Recognition of phage protein p31 by a helical minibinder

The starting design is a 66-residue minibinder that lays its third and fourth helices against a largely helical surface of putative protein p31, from Acyrthosiphon pisum secondary endosymbiont phage 1. All structures and binding effects described here are computed, not measured.

Target: MEIKVIENIEQFYRFFTDKAKVGYAMENNGEYQLKNNQLYVGVYEGLMLVGFFSIEFIRNKLIEVHPVFEPGFRGQYALAATKRFSNWLINNIHFSTVITYVPEKTPWGKVICQLMKMRKVGVIDNALTAGHHQINMTLYQVTKEELVNGWKQRR

Starting design: MEEVLKYFPDNQGRLRDLIERIEGNEEGRRVLMIFVDAYRAGVITVDEFFEFFENEVEDVEEERAQ

Here is the predicted structure of the unmutated complex.
């Protein structure tokens, strides 16, 4: 497993347009949309891109992070990648705080937040549309100091 | 779910109590199995397993109280 910024835009584009790989992370199984103020950090098995973490720069030191993985890589593999990504993030990105959102009834999303030592801030009601109903999302956060130490917020 | 207790020989009572506290909660069971698999794969330590699963158990209990 190797963690690095995605350098080959064509290979990256093919991953993003494959709904079998990314649709689960998009509202209504839509296409992933690349954004100008995002960095994409790839997870590689050899030369094969199997997942990524998006980093959106919301403010100078506030970033939003989301993991996306191929179906076969969403369990313990994604957790191992998250540990490596957390270390990469600390050493490579200028930030004070990371945030993310986890849709309700998404157990692996909650697990990733625990692994990053993130803490629950609150619930955003009706944050996602799924057909004729709405889904809540839970907001999580972690400061760089909390991420580096891991132990300071433990009781 | 008793099958997972064998992977935590020094903490079977502790884990059994936690599993009982999430009884009937399908999401809690899925989270448990993800953490058990991660522990068995060496991705997390036993201390991390209990820290993370205890947080999930607290979330389940908080939801039940609402």
């Amino acid at each position: 497993m190797e963690i690095k910024v995605i350098e080959n835009i064509e290979q990256f584009y093919r991953f993003f347009t494959d709904k079998a790989k990314v649709g689960y992370a998009m509202e209504n199984n839509g296409e992933y949309q690349l954004k100008n103020n995002q960095l994409y950090v790839g997870v590689y098995e050899g030369l094969m891109l199997v997942g990524f973490f998006s980093i959106e720069f919301i403010r100078n030191k506030l970033i939003e992070v989301h993991p996306v993985f191929e179906p076969g890589f969403r369990g313990q593999y994604a957790l191992a990648a998250t540990k490596r990504f957390s270390n990469w993030l600390i050493n490579n990105i200028h930030f004070s705080t990371v945030i993310t959102y986890v849709p309700e009834k998404t157990p692996w999303g909650k697990v990733i937040c625990q692994l990053m030592k993130m803490r629950k801030v609150g619930v955003i009601d009706n944050a996602l549309t799924a057909g004729h109903h709405q889904i809540n999302m839970t907001l999580y956060q972690v400061t760089k100091e909390e991420l580096v130490n891991g132990w300071k917020q433990r009781r | 779910m008793e099958e997972v207790l064998k992977y935590f020989p020094d903490n079977q009572g502790r884990l059994r109590d936690l599993i009982e506290r999430i009884e009937g909660n399908e999401e809690g069971r899925r989270v448990l199995m993800i953490f058990v698999d991660a522990y068995r794969a060496g991705v997390i330590t036993v201390d991390e397993f209990f820290e993370f699963f205890e947080n999930e158990v607290e979330d389940v209990e908080e939801e039940r109280a609402q």

Binder helix 3 rests Val31, Ile34 and Phe35 on a hydrophobic target patch formed by Pro107, Trp108 and Val111. In the following loop, Val43 meets target Leu79 and Ala80, while helix 4 sets Phe52 against target Gln114 and Leu115. Binder glutamates pair with target Lys83, Lys110 and Lys117. Each mutant is compared with the parent sequence, the best design up to that point.

1. Arg30→Gln, Phe35→Leu, Asp37→Asn and Ala41→Ser, all in helix 3, are together expected to enhance affinity greatly. Gln30 stays on target Pro107 while shedding a positive charge, which may suit this lysine-rich surface. Leu35 keeps target Val111 but leaves Gln114. Ser41 gains a hydrogen bond to target Gln76, which residue 37 still only grazes. No edit can be credited alone, and all four are carried forward.

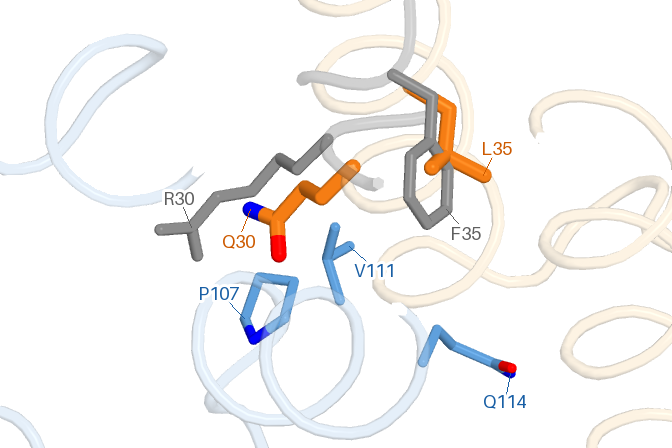
Phe35→Leu and Arg30→Gln, with old side chains gray, new ones orange, and target Pro107, Val111 and Gln114 blue. Throughout, dashed lines are the polar contacts of just the one model drawn; the text follows the consensus of the predictions, so the two can differ.

2. The mutant carrying Ile34→Val and Asn37→Gln is expected to reduce affinity. Ile34 spans target Pro107, Trp108 and Val111, whereas valine, one carbon smaller, reaches only Val111. Residue 37 remains marginal, so lost hydrophobic packing is the likelier cause.

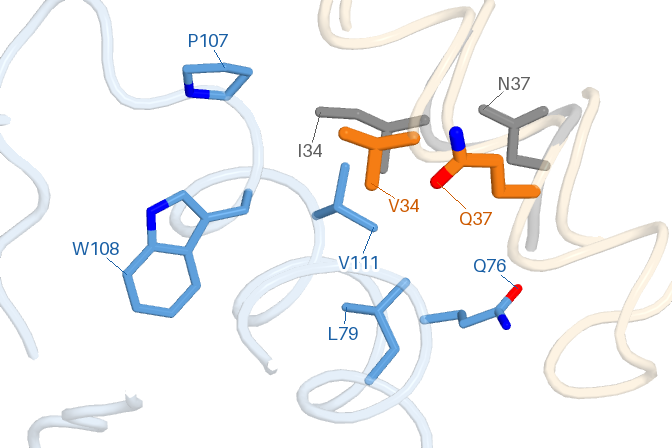
Ile34→Val and Asn37→Gln with target Gln76, Pro107, Trp108 and Val111.

3. With Gln30→Ile, Asn37→Gln, Phe52→Gln and Asn55→His, predicted affinity is sharply reduced. Ile30 retains target Pro107, and Gln37 rests on target Gln76. In helix 4, Gln52 bonds to the backbone of target Gln114 but loses Leu115, and His55 leaves Gln114 for target Trp151. The new contacts may be poor compensation for the aromatic ring and the asparagine's hydrogen bond.

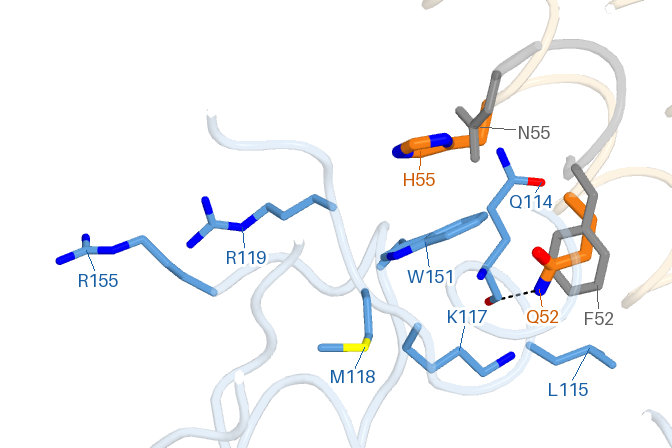
Phe52→Gln and Asn55→His with target Gln114, Leu115 and Trp151.

4. Glu27→Asp and Asn37→Gln are expected to leave affinity about the same. The shorter acid in helix 3 preserves the salt bridge to target Lys110, while its packing shifts to Lys105. Gln37 lies more fully against target Gln76, without evident benefit. The parent sequence stands.

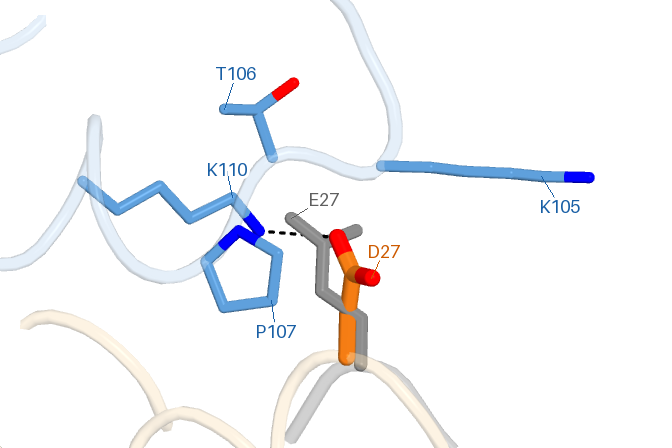
Glu27→Asp with target Lys105 and Lys110.

5. Combining Glu48→Ile and Glu51→Ile is expected to reduce affinity severely. These helix 4 acids form salt bridges with target Lys83 and Lys117, respectively, which isoleucine cannot do. That loss is a plausible cause, although the mutant cannot be placed reliably on the target.

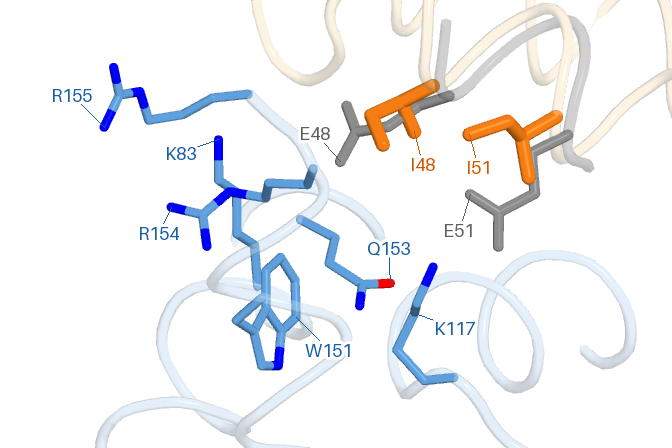
Glu48→Ile and Glu51→Ile with target Lys83, Lys117 and Trp151.

6. The single edit Arg29→Ile is expected to enhance affinity slightly. Neither side chain at this helix 3 position touches the target consistently, so contacts do not explain the gain. This mutant becomes the parent sequence.

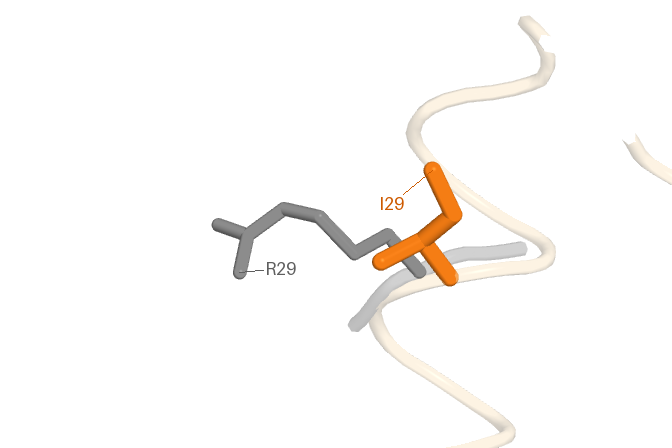
Arg29→Ile, with no target residue near enough to draw.

7. For Ile34→Phe with Asn37→Asp, the prediction is much reduced affinity. Phe34 keeps target Trp108 and Val111 and reaches Gly75 and Leu79, but leaves Pro107. Asp37 gains a hydrogen bond to target Gln76. Elsewhere, Val43 loses target Ala80 and Glu48 loses target Lys83, suggesting that the larger ring alters how the binder sits.

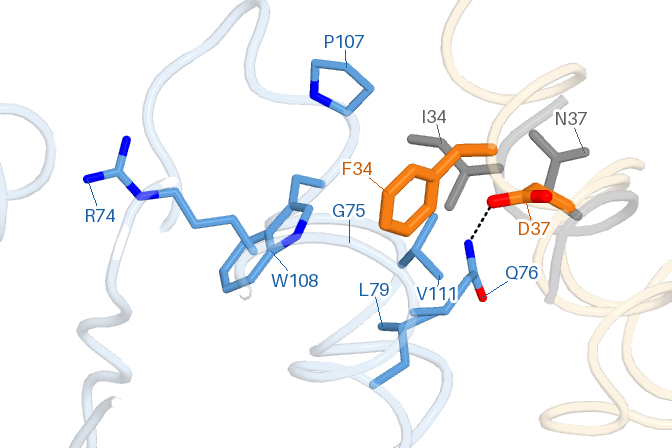
Ile34→Phe and Asn37→Asp with target Gln76, Leu79, Pro107 and Trp108.

8. Gln30→Leu, Ile34→Val, Ser41→Gln and Ile44→Asp are expected to reduce affinity greatly, and no dependable bound structure emerges. Valine may again underfill the hydrophobic patch, while Asp44 puts a charge at a loop position that skims target Lys83 and Leu115 in the parent sequence. The effects cannot be separated.

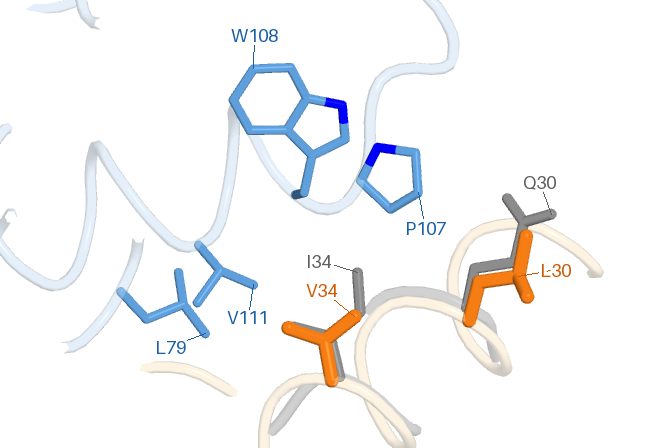
Ile34→Val and Gln30→Leu with target Pro107, Trp108 and Val111.

9. Asn55→Thr and Glu56→Asp lower predicted affinity steeply. In the parent sequence, Asn55 hydrogen-bonds to target Gln114 and Glu56 pairs with target Lys110. Both replacements remain polar but may lack the reach, an inference left open by the mutant's uncertain placement.

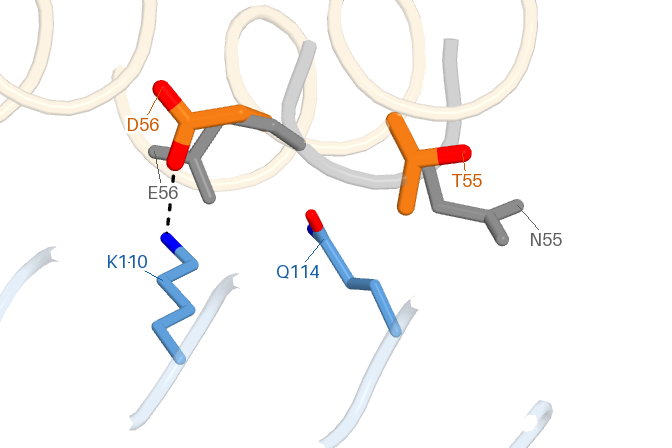
Glu56→Asp and Asn55→Thr with target Lys110 and Gln114.

10. A mutant bearing Glu27→Tyr, Ile34→Tyr, Glu48→Trp and Glu56→Gln is expected to have far lower affinity. Its bound arrangement is unresolved. The edits remove acids that pair with target Lys110 and Lys83 and introduce a bulky ring where Ile34 meets the hydrophobic patch; either change could contribute.

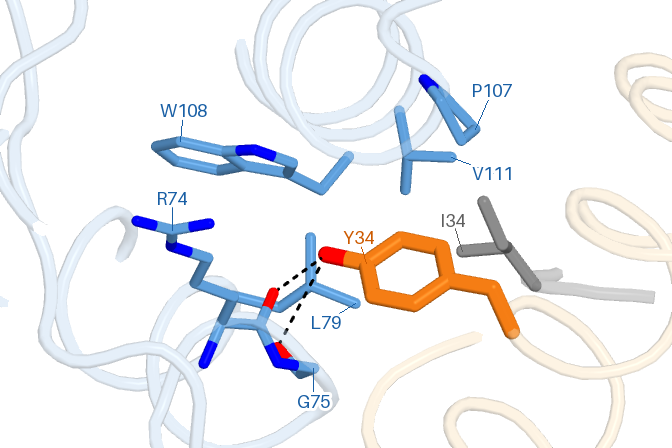
Ile34→Tyr with target Pro107, Trp108 and Val111.

11. Together, Gln30→Tyr, Val31→Met, Leu35→Trp and Ser41→Asn are expected to reduce affinity markedly. Tyr30 adds a hydrogen bond to target Trp108, Met31 extends to target Lys110 and Val111, and Trp35 to target Gln114 and Leu115; Asn41 stays peripheral. However, Ile34 loses target Pro107, and Asn55 its hydrogen bond to Gln114. The added bulk seems to displace more useful contacts.

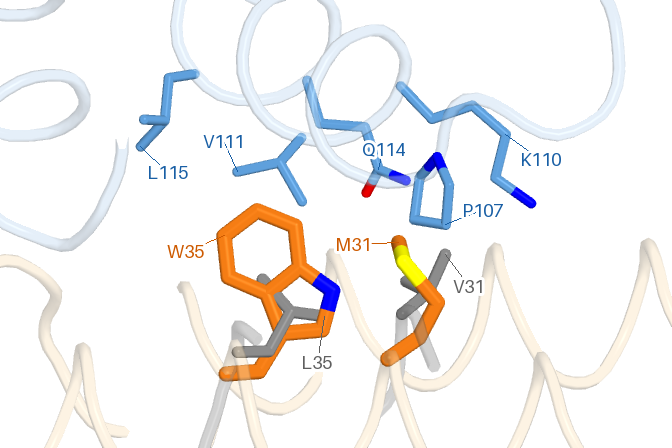
Val31→Met and Leu35→Trp with target Lys110, Val111, Gln114 and Leu115.

12. Ile34→Tyr, Leu35→Trp, Glu51→Gln and Phe52→Thr bring a large predicted reduction in affinity. Trp35 gains a hydrogen bond to target Gln114, but Asn55 loses that partner. Tyr34 leaves target Pro107, neutral Gln51 forfeits the salt bridge to target Lys117, and Thr52 falls short of target Leu115. These losses probably accumulate.

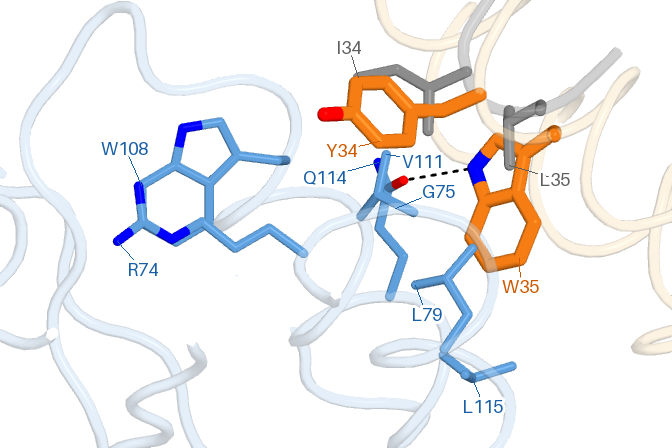
Ile34→Tyr and Leu35→Trp with target Trp108, Val111 and Gln114.

13. Pairing Ala38→His with Val43→Gln is expected to reduce affinity strongly. His38, in helix 3, leans on target Gln76 but lacks alanine's backbone hydrogen bond to it. Gln43 gives up the loop's close packing against target Leu79 and Ala80 and its backbone bond to Lys83, which also loses binder Glu48. A polar amide appears ill suited to this nonpolar spot.

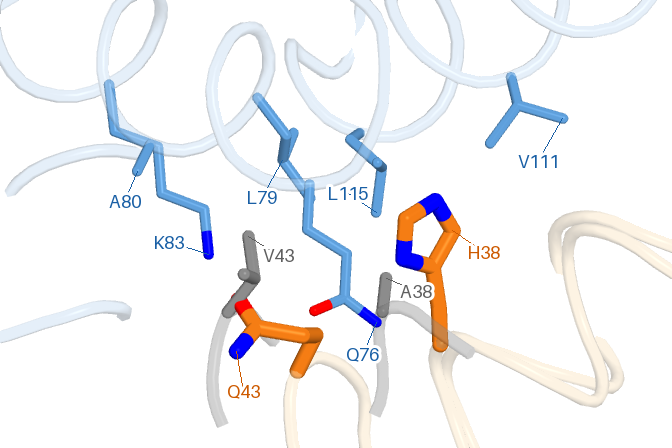
Val43→Gln and Ala38→His with target Gln76, Leu79, Ala80 and Lys83.

14. With Gln30→Leu and Glu48→Tyr, affinity is expected to fall sharply. The new contacts are uncertain, but tyrosine cannot reproduce the salt bridge from Glu48 to target Lys83. Replacing Gln30, which rests on target Pro107, may also matter.

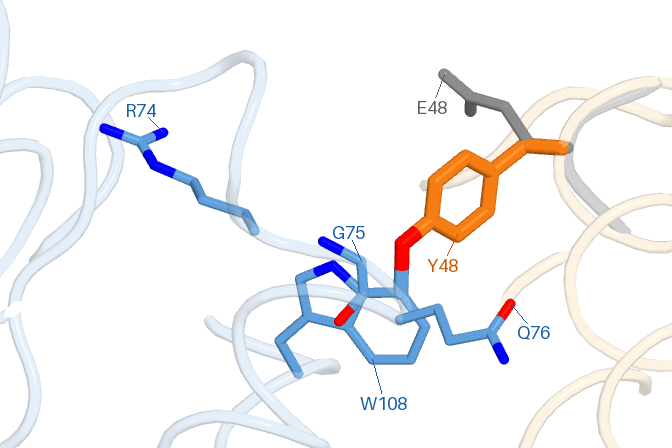
Glu48→Tyr, with the old binder overlaid on the new pose, near target Arg74, Gln76 and Trp108.

15. Arg14→Glu and Glu27→Val are expected to enhance affinity. Val27 loses the salt bridge to target Lys110 but lies against both Lys105 and Lys110, presumably along their hydrocarbon stems. Binder Asp59 now pairs with Lys110, and Val31 gains packing on target Lys110 and Val111. Residue 14, in helix 2, has no persistent contact before or after, though its charge reversal may favor a basic site. Both edits enter the parent sequence, their shares unknown.

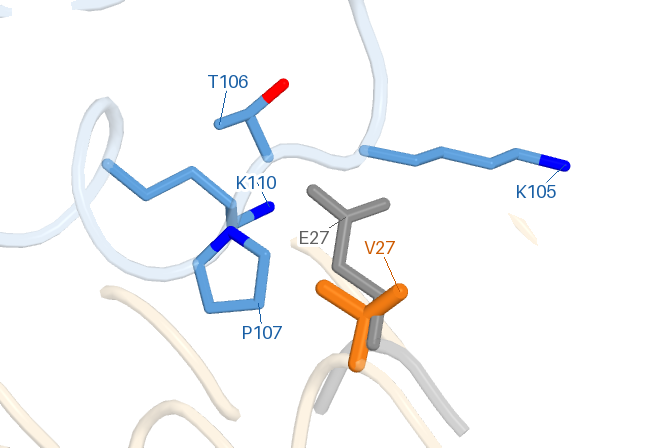
Glu27→Val with target Lys105, Pro107 and Lys110.

16. Ser41→Leu, Asp47→Trp, Glu56→Asp and Glu63→Trp are expected to reduce affinity greatly, leaving no well-defined complex. Ser41 and Asp47 have little contact to lose, but Glu56 and Glu63 form salt bridges with target Lys110 and Lys105. Shortening one acid and removing the other may loosen helix 4.

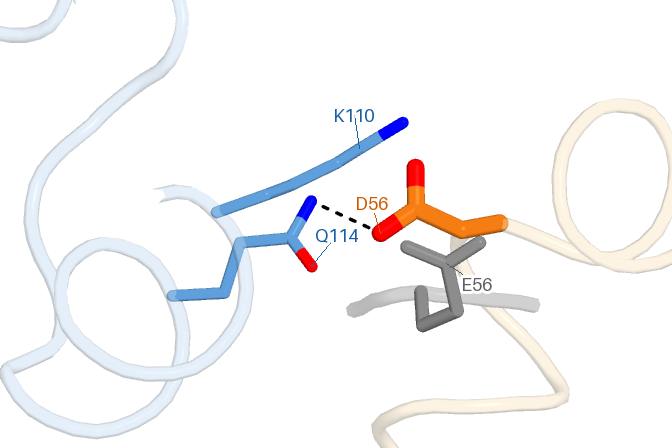
Glu56→Asp with target Lys110 and Gln114.

The best design is mutant 15, which has a confidently modelled interface and far higher predicted affinity than the starting design. It carries Arg14→Glu, Glu27→Val, Arg29→Ile, Arg30→Gln, Phe35→Leu, Asp37→Asn and Ala41→Ser.

Final design: MEEVLKYFPDNQGELRDLIERIEGNEVGIQVLMILVNAYRSGVITVDEFFEFFENEVEDVEEERAQ

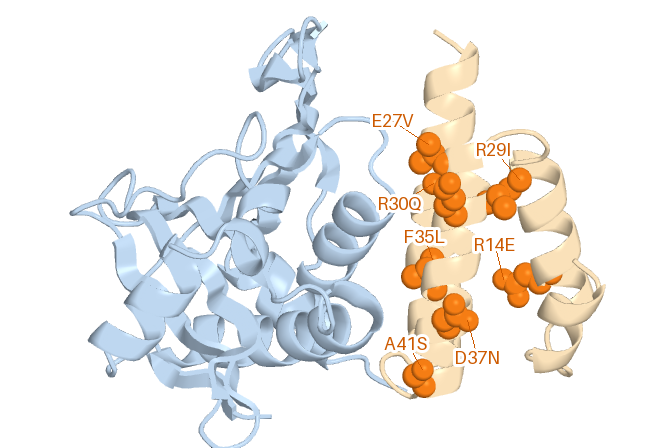
The final complex, with the target pale blue, the binder pale orange, and side chains changed from the start as orange spheres.

The predictions favor a binder with moderately sized aliphatic side chains over target Pro107, Trp108 and Val111. Val31, Ile34 and Leu35 supply them, and every mutant with a smaller or aromatic residue at position 34 fares worse. Also favored are compact, nonpolar Val43 against target Leu79 and Ala80, aromatic Phe52 against target Gln114 and Leu115, and the amide of Asn55 bonded to Gln114.

Around this core, the predictions favor acids that reach the target's lysines: Glu48 to Lys83, Glu51 to Lys117, Glu56 to Lys110, Asp59 to Lys110 and Lys120, and Glu63 to Lys105. Binder position 27 accepts either an acid or valine. Although the evidence comes mostly from combined edits, it argues against removing or shortening the paired acids of helix 4, making positions 43 or 52 polar, and crowding helix 3 with large rings, even when they add contacts.